# Designing a nanobody against pantoate–beta-alanine ligase

Our target is pantoate–beta-alanine ligase from an unclassified Bradyrhizobium, possibly just one domain of the protein. The site we are looking at spans a helix, a stretch of strand and nearby loops, and mixes charged side chains with hydrophobic ones.

Here is the target: MSSRNRYLIQEERRRAGAIRGGLFAARAEFQAGERDGKELLVIAEQYLETVDRLQYLELFDADTLEPVESPLHRPATLCAAAYIGSTHLIDNVLLDRICPVAAPSCL

And here is our starting binder, a 126-residue nanobody: QVQLVESGGGLVQAGDSLRLSCAASGRKISFYDTAWFRQAPGKEREFVAAINNDGDSTYYADSVRGRFTISKDNAKNTVNLRMNSLKSEDTAIYYCAAQTPSLRGLYRDDDWYDYWGQGTQVTVSS

Co-folded model of the target and the binder:
């Protein structure tokens, strides 16, 4: 494989990391107490500028996989699907109430 | 964040045509599903038409189907609403709205859309 091909593959991997970065940013805000699903979507969206085509970005109930209503009351999964070049990438994160014992928001 | 600005509204006669434009800035309009809503005096805001992010799927309210056409111009970063055979009941403020795409298709509910323009007035006289 040529050095140019390795550069292109690495650049595509860097861009793919932005999808996971957006999902993790939304999860971090959820862990900090954000329960407005629309706000969580806005947070994730900000990281997706580098995708070539966004297929979907959406919240589902983690158990039923049905659409969720805001504010979030039950565990949810935040799902994204996008294209980078011809590569179709799908990723998700669980939004579940995980409370470290020392964190004030878990009291 | 995407910003949306509507234009092309005005005063026209019944039976006339009018073209509304929604200019996006800050982000590419091809990133979003886009819709037009309208609000007549004394009425609740209602869905008019929507187009998906790719521009290949559209949906229309029954009251405008066959008269209105929604389209997307990625080169100009706009979504357009061509309104033919205008009636007095089409008088309203017209709003452009946008949201990231859903697997469930195009939403008619205004609660789905997070990004909104300020609106453009369309008045149709008899």
């Amino acid at each position: 494989m040529s050095s140019r091909n390795r550069y292109l593959i690495q650049e595509e991997r860097r861009r793919a990391g932005a999808i996971r970065g957006g999902l993790f940013a939304a999860r971090a805000e959820f862990q900090a107490g954000e329960r407005d699903g629309k706000e969580l979507l806005v947070i994730a969206e900000q990281y997706l500028e580098t995708v070539d085509r966004l297929q979907y970005l959406e919240l589902f109930d983690a158990d039923t996989l049905e659409p969720v209503e805001s504010p979030l009351h039950r565990p949810a999964t935040l799902c994204a699907a996008a294209y980078i070049g011809s590569t179709h990438l799908i990723d998700n994160v669980l939004l579940d109430r995980i409370c470290p014992v020392a964190a004030p928001s878990c009291l | 964040q995407v910003q949306l600005v509507e234009s092309g509204g005005g005063l026209v006669q019944a039976g006339d045509s009018l073209r509304l434009s929604c200019a996006a800035s800050g982000r590419k309009i091809s990133f979003y599903d886009t819709a037009w809503f309208r609000q007549a005096p004394g009425k609740e805001r209602e869905f008019v038409a929507a187009i998906n992010n790719d521009g290949d799927s559209t949906y229309y309210a029954d009251s405008v189907r066959g008269r209105f056409t929604i389209s997307k111009d990625n080169a100009k970063n706009t979504v357009n609403l061509r309104m033919n055979s205008l009636k007095s009941e089409d008088t309203a403020i017209y709003y452009c709205a946008a949201q990231t795409p859903s697997l469930r298709g195009l939403y008619r509910d205004d609660d789905w859309y997070d990004y909104w323009g300020q609106g453009t007035q369309v008045t149709v006289s008899s």

Every structure and outcome you will meet is computed, and none is confirmed by experiment. Numbering runs sequentially along each chain, without an antibody scheme. Each candidate makes its substitutions in the incumbent, the best design so far, and is compared with it.

## 1. N53G

We begin in the binder's CDR2, where N53 hydrogen-bonds to the backbone of target L54. The N53G variant is predicted to bind about as well, so the incumbent stays.

Glycine makes no lasting contact with the target, which suggests that the asparagine's hydrogen bond contributes little.

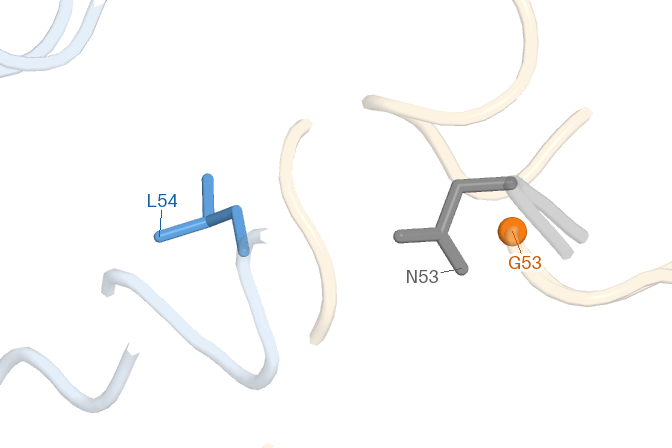
N53G beside target L54, with the old side chain in gray, the new residue in orange and the target in blue. In every panel, a dashed line is a polar contact in that particular model; the discussion ignores those that don't recur across predictions.

## 2. T100H/W112Q

Now to CDR3, where T100 rests against target E45, L54 and L57, and W112 only grazes target K38 and E58. Following T100H/W112Q, the complex shows impaired predicted binding, and we keep the incumbent.

The variant cannot be placed reliably on the target. Histidine may be too bulky for the threonine's niche, but we cannot separate that from the loss of tryptophan.

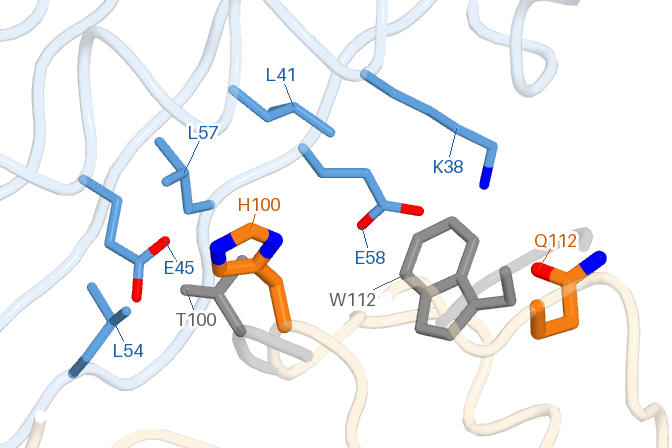
T100H/W112Q with target K38, L41, E45, L54, L57 and E58.

## 3. R104S

R104, in CDR3, forms a salt bridge with target E58 and leans on P67. The binder bearing R104S is predicted to engage the target less tightly than the incumbent does, and we set it aside.

No dependable binding arrangement emerges. Serine has neither arginine's charge nor its reach, and either could matter beside this glutamate.

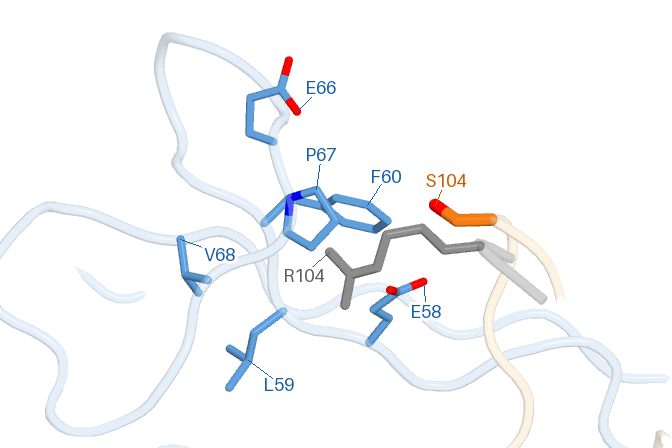
R104S with target E58, F60, P67 and their neighbors.

## 4. Y115F

Y115, at the end of CDR3, lies against E45 on the target helix and hydrogen-bonds to it. After Y115F, the predicted affinity is lower, so tyrosine stays.

The binder's position becomes uncertain. Since phenylalanine lacks only the hydroxyl, the hydrogen bond to E45 is probably what we are missing.

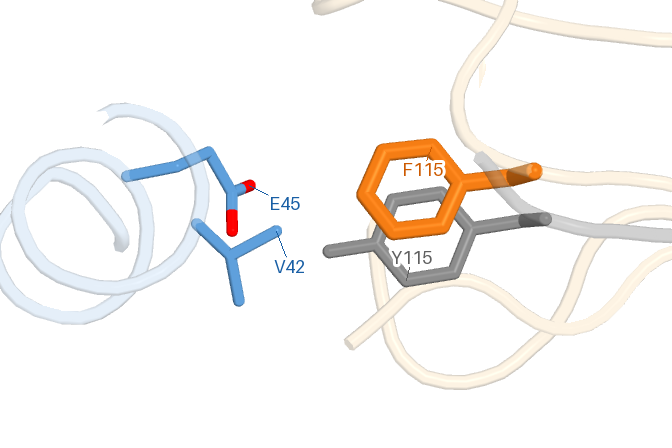
Y115F with target V42 and E45.

## 5. L103N

L103, in CDR3, sits against target Y56, while its backbone hydrogen-bonds to E58. The modelled grip of the L103N variant loosens, and the incumbent holds.

We get no trustworthy placement. Asparagine could still offer the backbone bond, so the likelier problem is a small polar side chain facing an aromatic surface.

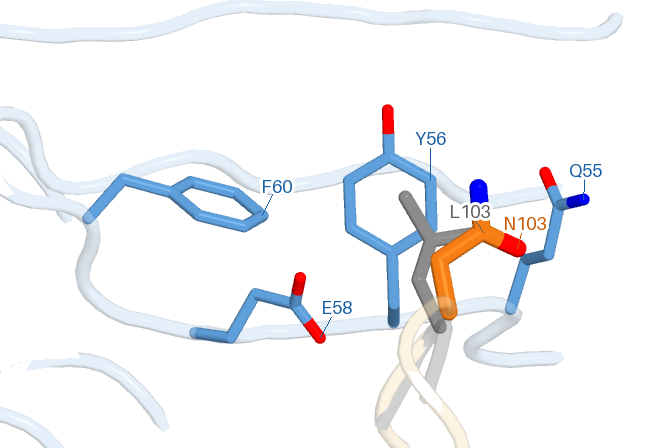
L103N with target Q55, Y56, E58 and F60.

## 6. Q99F/Y115R

In CDR3, Q99 just brushes target L41, and Y115 has its hydrogen bond and close contact with E45. The computed verdict on Q99F/Y115R is detrimental, and neither substitution is kept.

The complex is left poorly defined. Arginine might seem a natural partner for glutamate, but it gives up the tyrosine's ring and geometry. The new phenylalanine could equally be responsible.

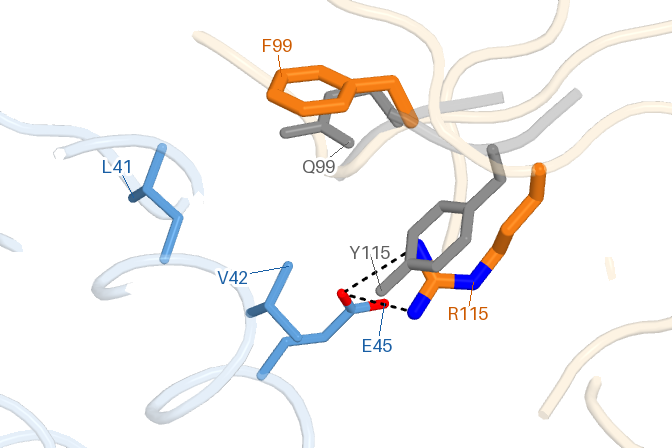
Q99F/Y115R with target L41, V42 and E45.

## 7. S102A

S102, in CDR3, hydrogen-bonds to target E58. Following S102A, the complex shows greatly improved predicted binding, and this becomes our incumbent.

Alanine makes only glancing contact with target Y56 and E58, but look at the rest of the loop. Binder Y107 now meets target P67, and W112 reaches V68 and E69, while T100 loses target L54 and R104 loses P67. Removing the hydroxyl may let CDR3 settle into a better overall fit, worth more than the hydrogen bond it gives up.

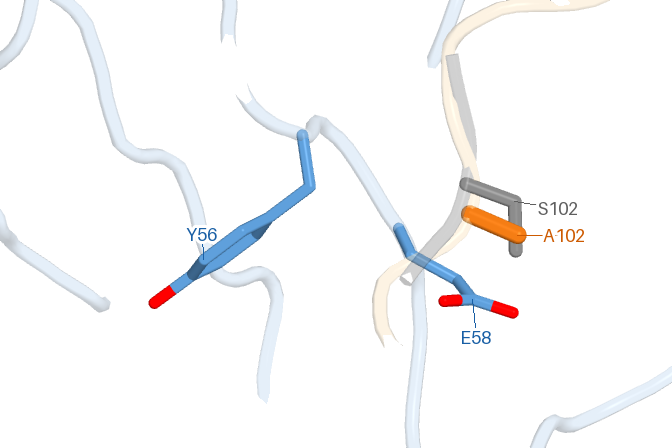
S102A with target Y56 and E58.

## 8. L103Y

In this incumbent, L103 touches both Y56 and F60 of the target and keeps its backbone bond to E58. The binder bearing L103Y is predicted to engage the target more tightly, and we carry it forward.

Tyrosine preserves all those contacts. Elsewhere, binder W112 gains a hydrogen bond to target E69, and R104 loses one to the backbone of target L65. A broad ring probably covers this aromatic patch better than leucine, which also fits the poorer result with asparagine.

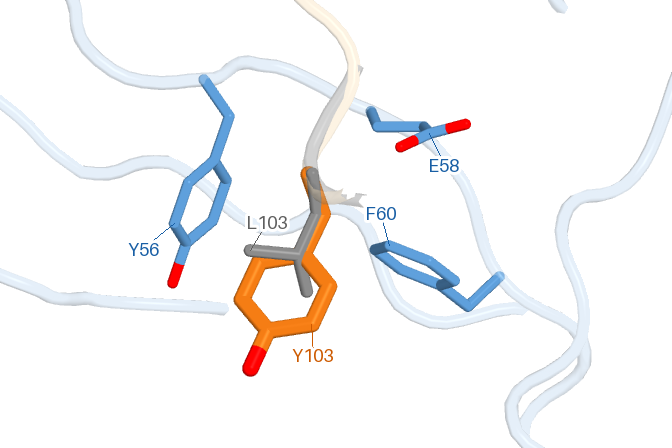
L103Y with target Y56, E58 and F60.

## 9. Y113K

Y113, in CDR3, hydrogen-bonds through its backbone to target K38. After Y113K, the predicted affinity is much lower, so the incumbent stands.

Lysine scarcely reaches K38, and other contacts shift. Binder N53, P101 and Y107 lose interactions with target Q55, Y56 and E58 respectively, while R27, D54 and T100 gain some. The tyrosine may support the loop's shape, or a positive charge may be unwelcome near K38; the contacts do not settle it.

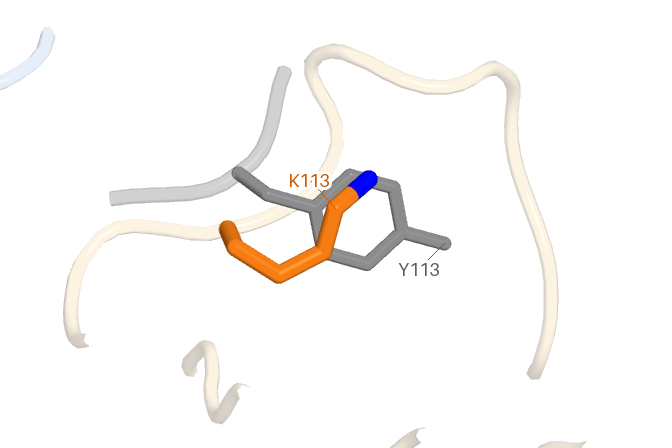
Y113K, with no target residue close enough to be drawn.

## 10. P101V

P101, in CDR3, nestles against target L54, Q55 and Y56 and shares a backbone-to-backbone hydrogen bond with L57. The modelled grip of the P101V variant loosens sharply, and proline stays.

The variant finds no convincing position. Valine is similar in size and also nonpolar, so the likely loss is proline's ring, which restrains the backbone and may align it with the target strand.

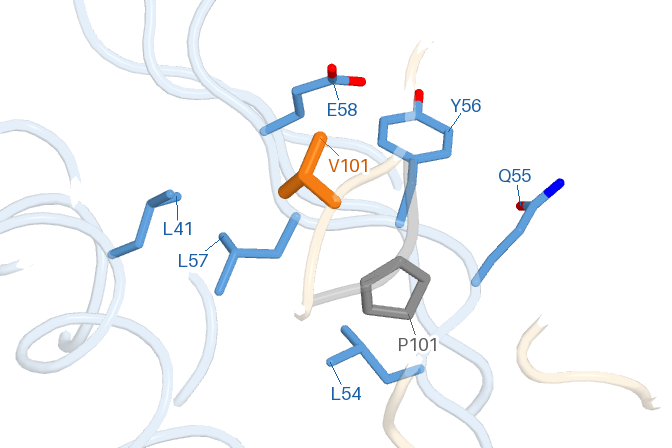
P101V laid onto the earlier design's pose, with target L41 and L54 through E58.

## 11. W112R/D114L

In CDR3, W112 lies along target P67, V68 and E69, hydrogen-bonding to E69, while D114 rests against K38. The computed verdict on W112R/D114L is beneficial, and the pair joins the incumbent.

Arginine hydrogen-bonds to the backbone of target V68, and leucine spreads across K38, L41 and V42. Binder D111 no longer sits close to the like-charged target E69, although N53 and P101 lose their contacts with Q55 and Y56. Better hydrophobic cover of the helix and less repulsion are both plausible, but we cannot credit either substitution alone.

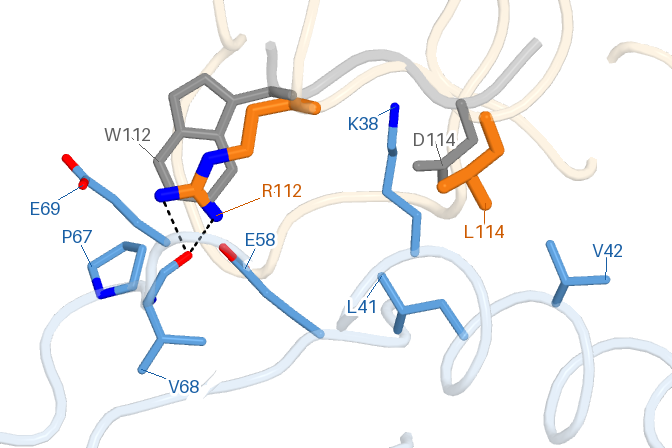
W112R/D114L with target K38, L41, V42, E58 and P67 through E69.

## 12. F31I

Over in CDR1, F31 lies against target E49, V51 and L54. Following F31I, the complex shows impaired predicted binding, and we retain phenylalanine.

Isoleucine only skims target E45 and L54. Being hydrophobic is apparently insufficient here: the patch seems to need the ring's reach and breadth.

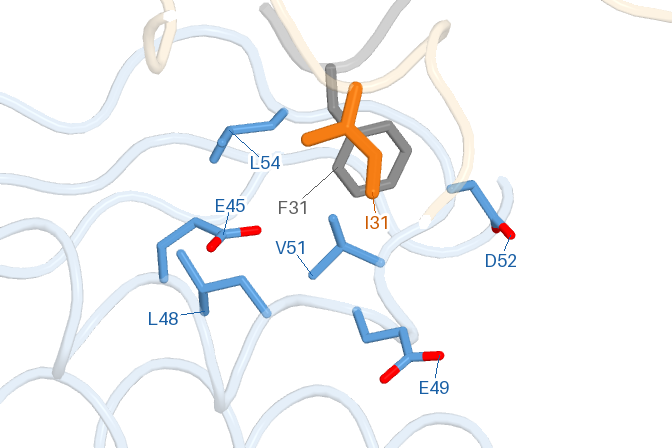
F31I with target E45, L48, E49, V51, D52 and L54.

## 13. T100N

In CDR3, T100 now contacts target E45 and L57 and hydrogen-bonds to the L57 backbone. The binder bearing T100N is predicted to engage the target far less tightly, so we pass it over.

Asparagine still touches L57, but hydrogen-bonds to E45 instead, and binder L114 loses target L41 and V42. Compact threonine probably fits between helix and strand in a way that larger polar residues cannot, consistent with the earlier histidine candidate.

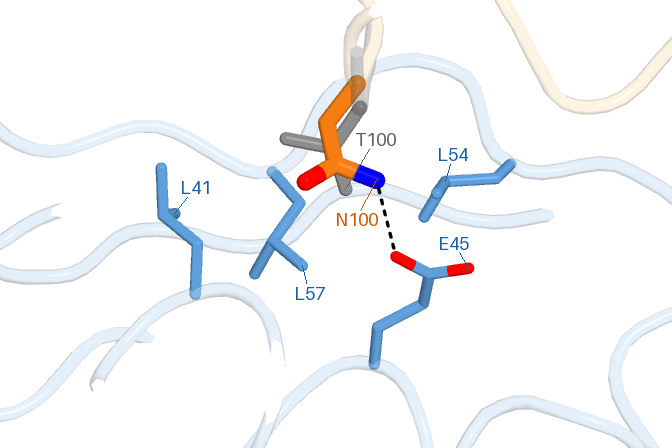
T100N with target L41, E45, L54 and L57.

## 14. Y32R/D111E

Y32, in CDR1, presses against target E45 and hydrogen-bonds to it, while D111, in CDR3, hardly reaches K38. After Y32R/D111E, the predicted affinity is much lower, and the incumbent remains.

There is no reliable complex to inspect. Losing the tyrosine is the more obvious suspect, given its closer contact, but the glutamate's effect is not tested separately.

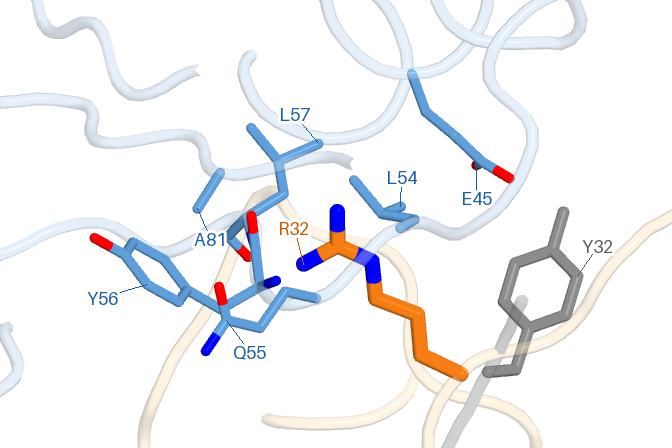
Y32R laid onto the earlier design's pose, with target E45, L54 through L57, and A81.

## 15. Y107K

Y107, in CDR3, hydrogen-bonds to target E58 and lies against both E58 and P67. The modelled grip of the Y107K variant neither tightens nor loosens appreciably, so we stay with tyrosine.

Lysine forms a salt bridge with E58 but gives up P67, and binder L114 slips off target V42. The new charge pair may roughly offset the lost packing.

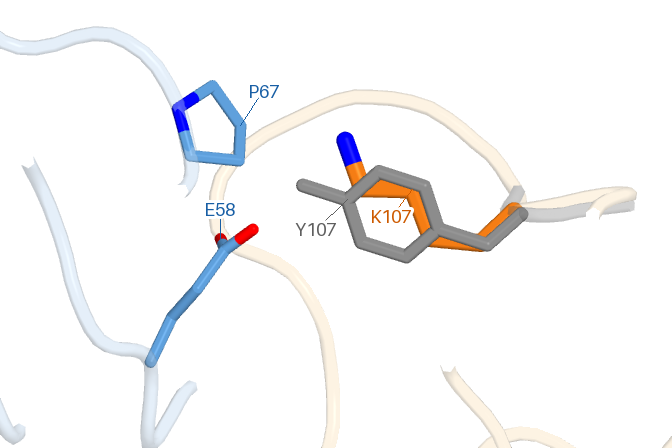
Y107K with target E58 and P67.

## 16. D54E/Y115N

D54, in CDR2, forms a salt bridge with target R53, while Y115, in CDR3, touches V42 and hydrogen-bonds to E45. The computed verdict on D54E/Y115N is strongly detrimental, and both substitutions are dropped.

Glutamate touches R53 without the salt bridge, and asparagine has no sustained target contact. Binder L114 loses target V42, though P101 regains Y56. Losing Y115 fits our earlier results at that position, but both substitutions could contribute.

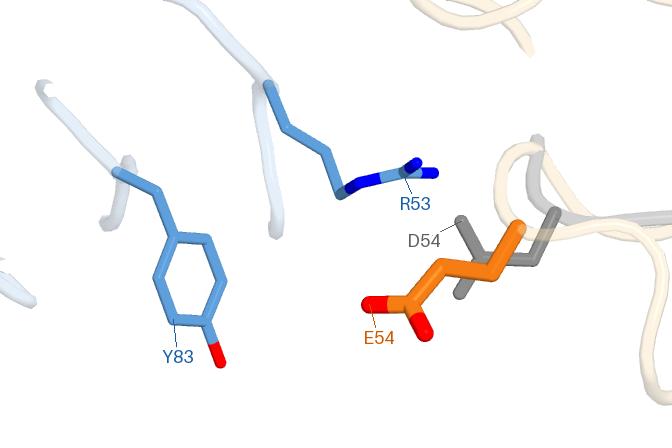
D54E with target R53 and Y83.

## What this target wants

The best design overall is candidate 11, carrying S102A/L103Y/W112R/D114L. It is predicted to bind far better than the start, with a confidently modelled interface.

Here is its sequence: QVQLVESGGGLVQAGDSLRLSCAASGRKISFYDTAWFRQAPGKEREFVAAINNDGDSTYYADSVRGRFTISKDNAKNTVNLRMNSLKSEDTAIYYCAAQTPAYRGLYRDDDRYLYWGQGTQVTVSS

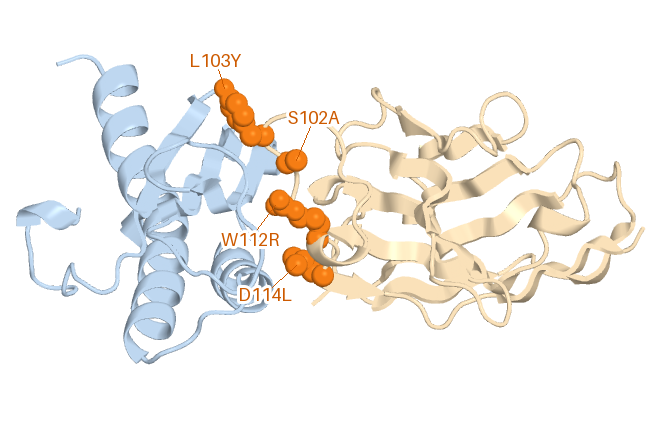
The final complex, with the target pale blue, the binder pale orange and the side chains that differ from the start as orange spheres.

Along the target strand, the predictions favor a precisely shaped CDR3: compact threonine at 100, proline at 101, alanine over serine at 102, and tyrosine at 103 against target Y56 and F60. Backbone hydrogen bonds to target L57 and E58 run through this segment. Near E58, tyrosine and lysine serve about equally at binder position 107. Arginine beats serine at 104 in the starting design, although it is not among the final interface's contacts.

Around the target helix, they favor binder Y32 and Y115 hydrogen-bonding to E45, with direct evidence for the hydroxyl at 115, and the ring of F31 on the neighboring patch. Binder L114 on the helix and R112 at the V68 backbone are favored as a pair. Salt bridges from binder R27 to target E45 and E49, and from D54 to R53, are present but not tested alone, while binder N53 appears dispensable.

Finally, the predictions argue against larger polar residues at binder position 100, valine at 101, asparagine at 103, lysine at 113, and giving up F31 or Y115. Against this target, they favor a loop that fits as a whole over one that simply collects hydrogen bonds.